Client: The target is an SRPBCC family protein from Candidatus Aenigmatarchaeota archaeon, and the binder is a 76-residue minibinder.

Target sequence: MAVLEIVDDCLAPERHIFLTYTGPNPWGVAEKITNLIEPFFHVSASGTGNDIINWDVVGDQISFYSHWWVKKKFSAHSTMKVDLRIIGKQHKTTGEGYFRLRITADLVTQFSTFGFLLKPLWYLYSYFFYNRIRRRFIERCREMLHRFRDELKEHYDLKYTEIPAGAVVG

Starting binder sequence: SYRYRIRLTSNEPEEQLPGVLLAVGESPRRAAEITRRARALVRELRAQVPPGERPPITIFLELTPDSIGVDARIVQ

Predicted structure:
Amino acid sequence: MAVLEIVDDCLAPERHIFLTYTGPNPWGVAEKITNLIEPFFHVSASGTGNDIINWDVVGDQISFYSHWWVKKKFSAHSTMKVDLRIIGKQHKTTGEGYFRLRITADLVTQFSTFGFLLKPLWYLYSYFFYNRIRRRFIERCREMLHRFRDELKEHYDLKYTEIPAGAVVG
Amino acid sequence: SYRYRIRLTSNEPEEQLPGVLLAVGESPRRAAEITRRARALVRELRAQVPPGERPPITIFLELTPDSIGVDARIVQ
């Protein structure tokens, strides 16, 4: 039995998307993220989760943390895995504070029967063809993450500027 | 496209590794160098195993255009 796993960093060479914000209602980003994940990554509720939420009140400050995961199969062999994390603080009464959001994403490609079959030339041929598909999935993964980043920045800017203008682009 | 990781687990992963590396797009020269280093590690690991036992081994690769990271471990 053989198992082959190839993990590609969708956001290489940068490795991470970092978004930071200082201003009113930084926790509001958590609701926005929760509402955007399913439509933007084209997953159902079974393909995502908000598995950790911490809300810790010390004096006049609220410290918060939240973590989301996304798991989307692109094919029988390739799955996109996205990890989103925020940490921040918000004043209880003024609502002023900050958040820091980190996004990472991997494309995981797996073959579980590699090396068992008796026709190695057919296997090599199949893997060469799949390599082109894998590269397209890496590009798609990167594109989805960049669009998610841009949508989040656009929505938060609207809320922050308050928006006399509805300066939504795109 | 710059950095990727490979994990290959089998009873003889060092024999399968050259084909895997060519299939994912490594040049023959880099594939040969990576394979040589992996075989050396696998040989060292197998020297620690009692005669007659052949446990599965995982080869771990971390690859960029400018770097080759190779490790290997016996699977429990």
């Amino acid at each position: 039995m053989a198992v082959l796993e190839i993990v590609d960093d969708c956001l290489a060479p940068e490795r991470h998307i970092f978004l930071t914000y200082t201003g009113p209602n930084p926790w509001g980003v958590a609701e926005k993220i929760t509402n955007l994940i399913e439509p933007f990554f084209h997953v159902s509720a079974s393909g995502t989760g908000n598995d950790i939420i911490n809300w810790d009140v010390v004096g006049d400050q609220i410290s918060f943390y939240s973590h989301w995961w996304v798991k989307k199969k692109f094919s029988a062999h390739s799955t996109m895995k996205v990890d989103l994390r925020i940490i921040g603080k918000q004043h209880k009464t003024t609502g002023e504070g900050y958040f820091r959001l980190r996004i990472t994403a991997d494309l995981v490609t797996q073959f579980s029967t590699f090396g068992f079959l008796l026709k190695p030339l057919w296997y090599l041929y199949s893997y060469f063809f799949y390599n082109r598909i894998r590269r397209r999935f890496i590009e798609r993964c990167r594109e989805m993450l960049h669009r998610f980043r841009d949508e989040l920045k656009e929505h938060y800017d609207l809320k922050y500027t308050e928006i006399p203008a509805g300066a939504v682009v795109g | 496209s710059y950095r990727y990781r490979i994990r290959l687990t089998s009873n003889e992963p060092e024999e399968q590794l050259p084909g895997v590396l060519l299939a994912v797009g490594e040049s023959p020269r880099r594939a040969a160098e990576i394979t040589r280093r992996a075989r050396a590690l696998v040989r060292e690991l197998r020297a620690q195993v009692p005669p007659g036992e052949r446990p599965p081994i995982t080869i771990f690769l971390e690859l960029t255009p400018d770097s080759i990271g190779v490790d290997a471990r016996i699977v429990q």

Structures and effects alike are computed here, not measured: each outcome comes from a predicted complex, scored where the two proteins meet.

Trial 1 puts glycine in place of the binder's Ala23, in its first helix. Does this swap strengthen the binding of the binder to the target?

Consultant: No, binding is predicted to get much weaker, so the starting design stays the incumbent. Ala23 packs against the target's Tyr127 and Phe128. With glycine, the prediction no longer settles on a binding arrangement. Glycine has no side chain to offer those two aromatics, which may be why.

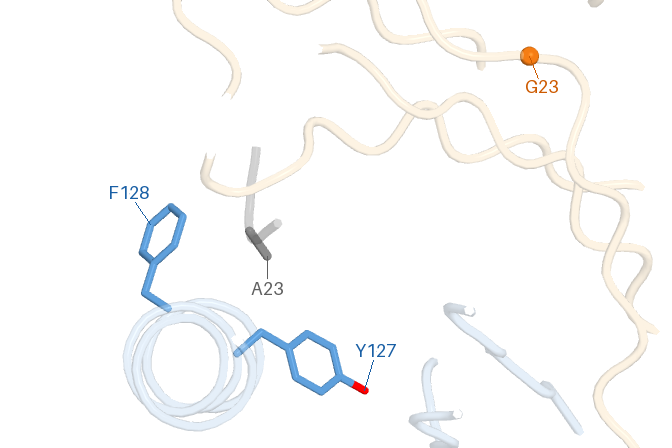
Glycine in place of Ala23 (old side chain gray, new one orange), laid onto the earlier design's pose, with the target's Tyr127 and Phe128 in blue. These views use one predicted model apiece and draw its polar contacts as dashes; the text goes by what most predictions agree on, which may be fewer bonds.

Client: Trial 2 makes three swaps: asparagine in place of Tyr2, arginine in place of Tyr4 and valine in place of Leu8. Imagine a binder that differs from the incumbent only by these. How would its affinity for the target compare?

Consultant: Far lower, by prediction, and the incumbent stands. Tyr2, in the leading loop, only grazes the target's Ala12. In the first strand, Tyr4 packs on Asp8 and Leu8 on Leu4. The triple variant has no dependable predicted pose. Shortening Leu8 may cost some greasy contact, but the trial cannot say which swap does the harm.

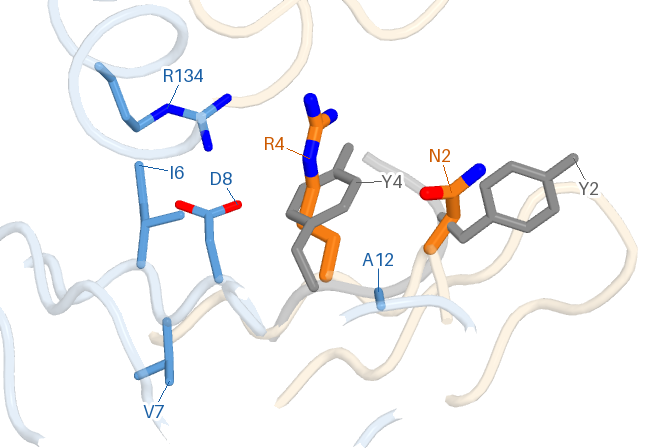
Arginine in place of Tyr4 and asparagine in place of Tyr2, laid onto the earlier design's pose, near the target's Ile6, Val7, Asp8, Ala12 and Arg134.

Client: Trial 3 places leucine at both Arg3 and Arg5, and arginine in place of Gly25. Could you advise me whether this weakens or strengthens the grip of the binder on the target?

Consultant: It weakens it severely, according to the prediction, so nothing is carried forward. Arg3 lies against the target's Arg15, a like-charged neighbour. Arg5 pairs backbone to backbone with Val7, packs on it and forms a salt bridge with Asp106. Gly25, in a loop, lightly touches Arg135. No reliable pose remains. Losing the charge pair with Asp106 may contribute, though the three swaps cannot be separated.

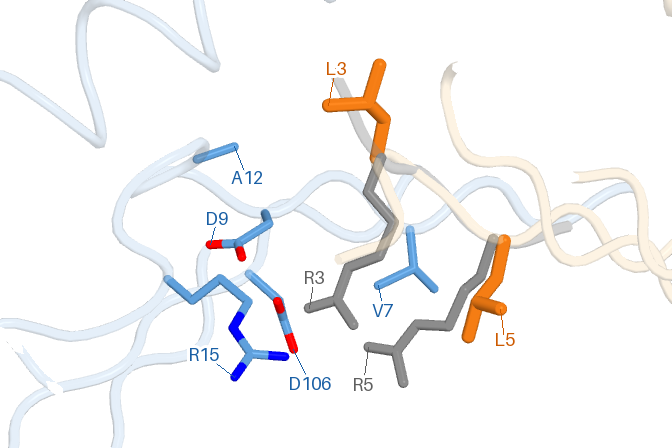
Leucine in place of Arg5 and Arg3, with the target's Val7, Asp9, Ala12, Arg15 and Asp106.

Client: Trial 4 returns to Ala23, this time with proline in its place. Is this variant expected to keep, gain or lose binding to the target?

Consultant: It is likely to lose binding, and by a wide margin; the incumbent is unchanged. The alanine's contact with the target's Tyr127 and Phe128 gives way to a complex the prediction cannot place. Proline tends to disrupt helices, and this position is within one, so the helix itself may suffer.

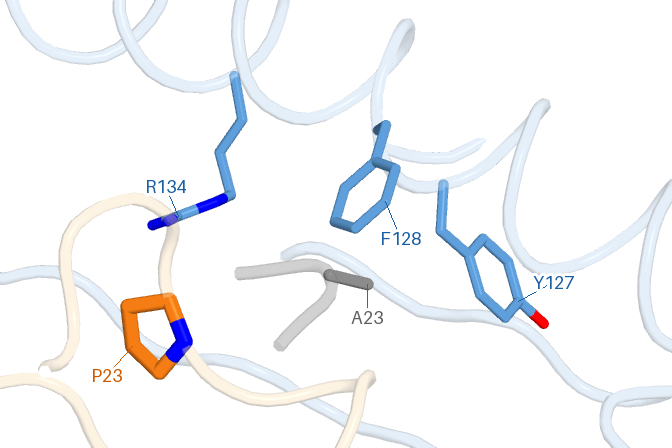
Proline in place of Ala23, laid onto the earlier design's pose, near the target's Tyr127, Phe128 and Arg134.

Client: Trial 5 puts lysine in place of Leu8, in the first strand. Does it improve the affinity of this binder for the target?

Consultant: No, predicted affinity drops sharply, and the incumbent stays. Leu8 packs on the target's Leu4, one greasy side chain against another. With lysine, no trustworthy pose emerges. A charged side chain is probably a poor partner for that leucine.

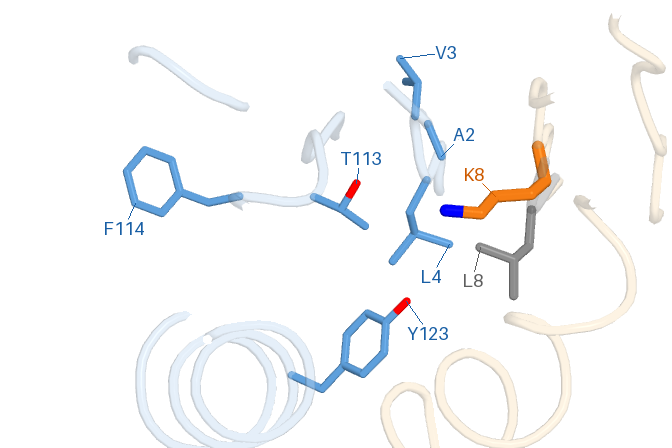
Lysine in place of Leu8, with the target's Ala2, Val3, Leu4, Thr113, Phe114 and Tyr123.

Client: Trial 6 puts glutamine in place of the binder's Ile6, also in the first strand. Does that strengthen binding?

Consultant: No, binding is predicted to become much weaker, so this swap is dropped too. The binder's Ile6 packs on the target's own Ile6. Glutamine leaves the complex without a clear predicted arrangement, plausibly because a polar side chain replaces a greasy one at a greasy contact.

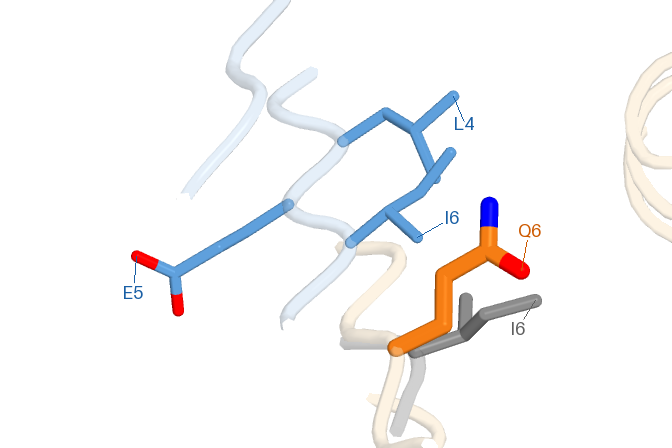
Glutamine in place of the binder's Ile6, laid onto the earlier design's pose, near the target's Leu4, Glu5 and Ile6.

Client: Trial 7 puts leucine in place of Gln16, in the first helix. If that is the only difference from the incumbent, how would the affinity compare?

Consultant: Much higher, by prediction, and the leucine variant becomes the new incumbent. Gln16 has only a glancing contact with the target's Ala2. In the new model, the backbone of Leu16 hydrogen-bonds to Tyr123. That bond does not come from the leucine side chain, so the contacts only partly explain the size of the gain.

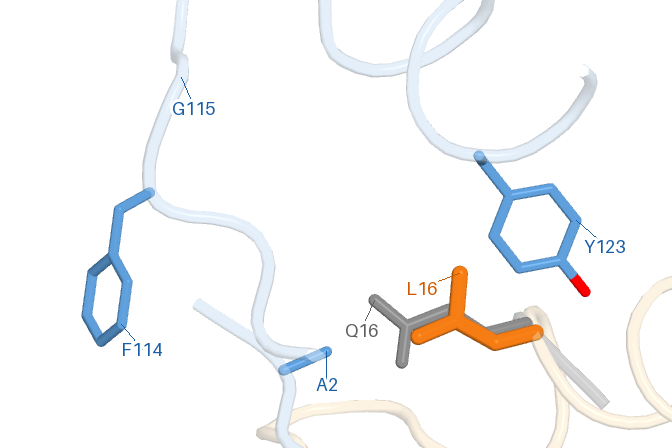
Leucine in place of Gln16, with the target's Ala2, Phe114, Gly115 and Tyr123.

Client: Trial 8 builds on Leu16 and puts glutamate in place of Arg5. Does it weaken or strengthen the grip?

Consultant: It strengthens it, the prediction says, and Glu5 is carried forward. In this incumbent, Arg5 no longer shows its salt bridge with Asp106, but it still pairs with Val7 through the backbone and packs on it. Glu5 keeps the backbone pairing and loses the packing, and the binder's Ile6 also loses its contact with the target's Ile6. The listed contacts therefore do not explain the improvement.

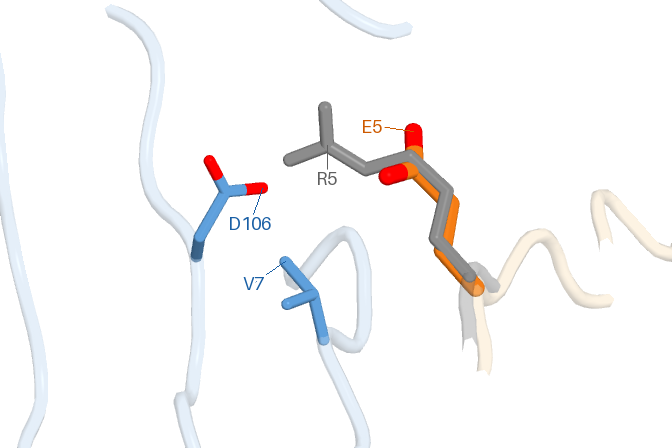
Glutamate in place of Arg5, with the target's Val7 and Asp106.

Client: Trial 9 combines arginine in place of Tyr4, glutamate in place of Arg29 and threonine in place of Ser67. Is this variant expected to keep, gain or lose binding?

Consultant: It is likely to gain binding, and all three swaps enter the incumbent. Tyr4 packs on the target's Asp8; Arg4 forms a salt bridge with Asp8 and packs on Ile6, despite having Arg134, a like charge, nearby. The binder's Ile6 also regains its contact with the target's Ile6. Positions 29, in the second helix, and 67, in the third strand, have no steady target contact before or after. Opposite charges at Arg4 and Asp8 offer a likely reason, but the trial does not isolate it.

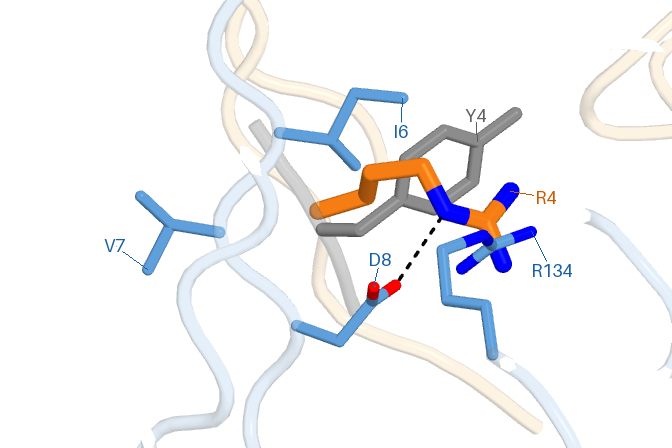
Arginine in place of Tyr4, with the target's Ile6, Val7, Asp8 and Arg134.

Client: Trial 10 puts histidine in place of Arg3, in the first strand. Does affinity improve?

Consultant: No, predicted affinity holds steady, and Arg3 stays in the incumbent. Both residues pair with the target's Asp9 through the backbone and pack on Asp9 and Arg15. Histidine removes the close like charge beside Arg15, yet that relief seems to count for little.

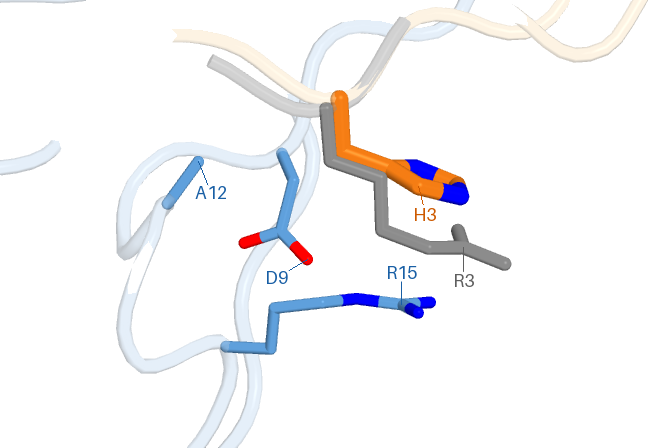
Histidine in place of Arg3, with the target's Asp9, Ala12 and Arg15.

Client: Trial 11 swaps three strand neighbours at once: tyrosine in place of Arg3, lysine in place of Arg4 and tyrosine in place of Glu5. Does this strengthen binding?

Consultant: No, binding is predicted to be much weaker, and the incumbent holds. Tyr3 loses the pairing with Asp9 and the packing on Asp9 and Arg15. Lys4 loses the salt bridge with Asp8 and the contact with Ile6. Tyr5 keeps its pairing with Val7 and adds packing there. Farther off, the binder's Ser1 and Ala23 lose contact with Pro13 and Phe128. The strand's edge seems to shift away, but no single swap can be blamed.

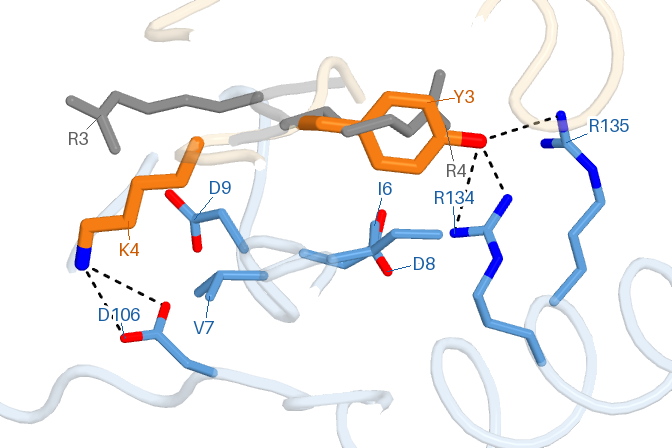
Tyrosine in place of Arg3 and lysine in place of Arg4, with the target's Ile6, Val7, Asp8, Asp9, Asp106, Arg134 and Arg135.

Client: Trial 12 changes Arg4 alone, to leucine. How would the affinity compare with the incumbent's?

Consultant: Lower, by prediction, so Arg4 remains. Leu4 packs on the target's Asp8 but cannot form the salt bridge, and the contact with Ile6 goes. An uncharged side chain is probably a weaker match for Asp8.

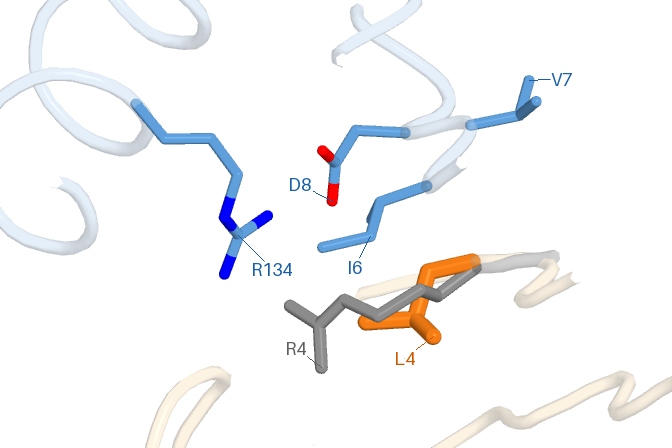
Leucine in place of Arg4, with the target's Ile6, Val7, Asp8 and Arg134.

Client: Trial 13 puts methionine in place of Glu5. Does the grip weaken or strengthen?

Consultant: Neither; the predicted grip is essentially unchanged, and Glu5 stays. Met5 keeps the backbone pairing with the target's Val7 and adds packing on it. That extra greasy contact seems to bring no net benefit.

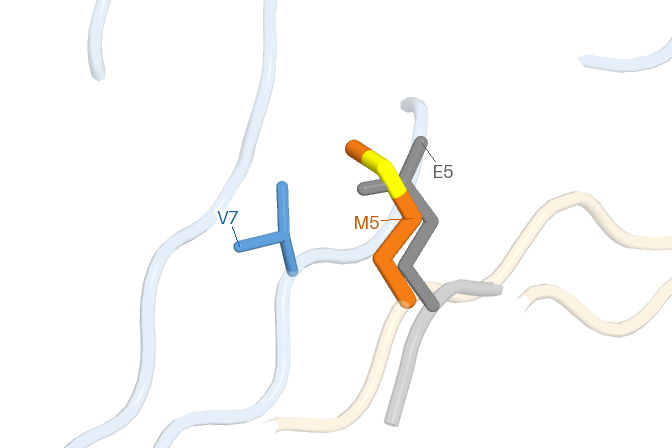
Methionine in place of Glu5, with the target's Val7.

Client: Trial 14 joins arginine in place of Leu8, serine in place of Asn11 and tyrosine in place of Ala23. Is binding kept, gained or lost?

Consultant: It is likely to be lost, and heavily; the incumbent stands. Leu8 packs on the target's Leu4, Asn11 skims Met1 from its loop, and Ala23 packs on Tyr127 and Phe128 while its backbone hydrogen-bonds to Asn131. The variant has no convincing pose. A charge facing Leu4 and a bulky ring where alanine fits are both plausible causes, not separable here.

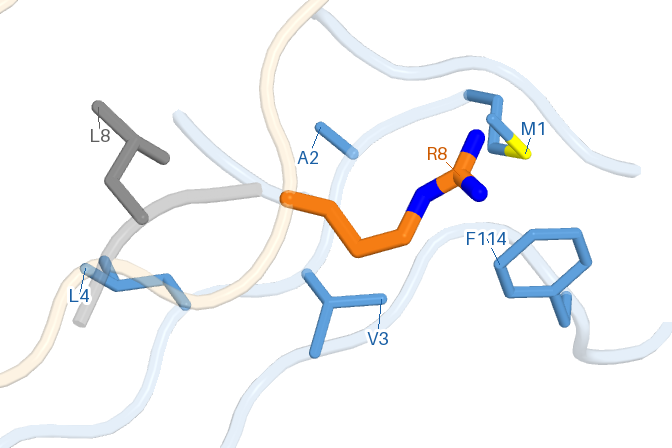
Arginine in place of Leu8, laid onto the earlier design's pose, near the target's Met1, Ala2, Val3, Leu4 and Phe114.

Client: Trial 15 puts phenylalanine in place of Tyr2, removing just a hydroxyl. Does affinity improve?

Consultant: No, predicted affinity falls steeply, and Tyr2 is kept. Either ring only brushes the target's Ala12. The visible loss is next door, where Arg3 gives up its pairing with Asp9 and its packing on Asp9 and Arg15. The contacts do not show why the hydroxyl matters so much.

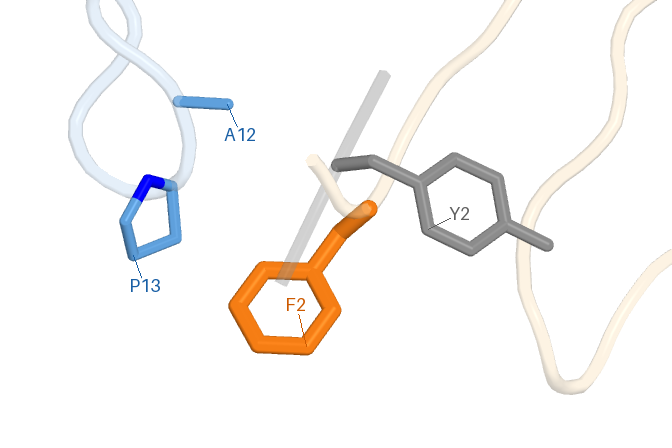
Phenylalanine in place of Tyr2, with the target's Ala12 and Pro13.

Client: Trial 16 puts tyrosine in place of Arg7, in the first strand. Does it strengthen binding?

Consultant: No, binding is predicted to stay about the same, so Arg7 remains. Arg7 pairs with the target's Glu5 through the backbone and forms a salt bridge with it. Tyr7 keeps the pairing and packs on Glu5 instead, which may make up for the lost charge pair.

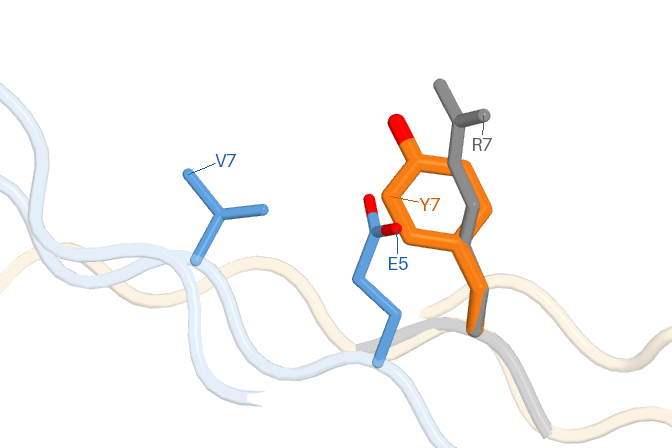
Tyrosine in place of Arg7, with the target's Glu5 and Val7.

Client: Which design is the overall best, then?

Consultant: The incumbent from trial 9, carrying Arg4, Glu5, Leu16, Glu29 and Thr67. It is predicted to bind far better than the starting design, through a confidently modelled interface.

Final binder sequence: SYRREIRLTSNEPEELLPGVLLAVGESPERAAEITRRARALVRELRAQVPPGERPPITIFLELTPDTIGVDARIVQ

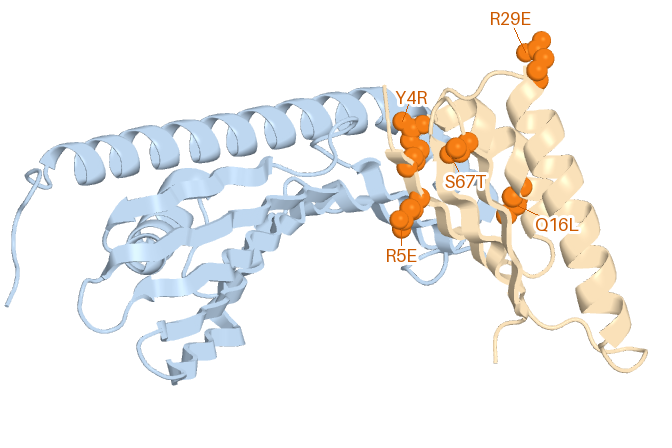
The whole final complex, target in pale blue and binder in pale orange, with the side chains that differ from the start as orange spheres.

Client: What does this target want from a binder?

Consultant: The predictions favor a first strand that pairs with the target's edge: positions 3, 5, 7 and 9 bond through the backbone to Asp9, Val7, Glu5 and Val3. Between them, Ile6 and Leu8 should stay greasy to meet the target's Ile6 and Leu4; glutamine at 6 and lysine at 8 each fail alone.

Position 4 suits arginine, facing Asp8, better than leucine. Positions 3, 5 and 7 are more forgiving: histidine, methionine and tyrosine, respectively, hold level there. Position 5 does better with glutamate than with arginine, for reasons the contacts leave open. Tyr2 is worth keeping, though its role is unclear.

On the first helix, position 23 wants alanine, small enough to sit against Tyr127 and Phe128. Glycine and proline each fail there, and tyrosine fails in company with other swaps. Leucine at 16 is strongly preferred to glutamine. Above all, avoid polar or charged side chains at 6 and 8, and helix-disturbing ones at 23.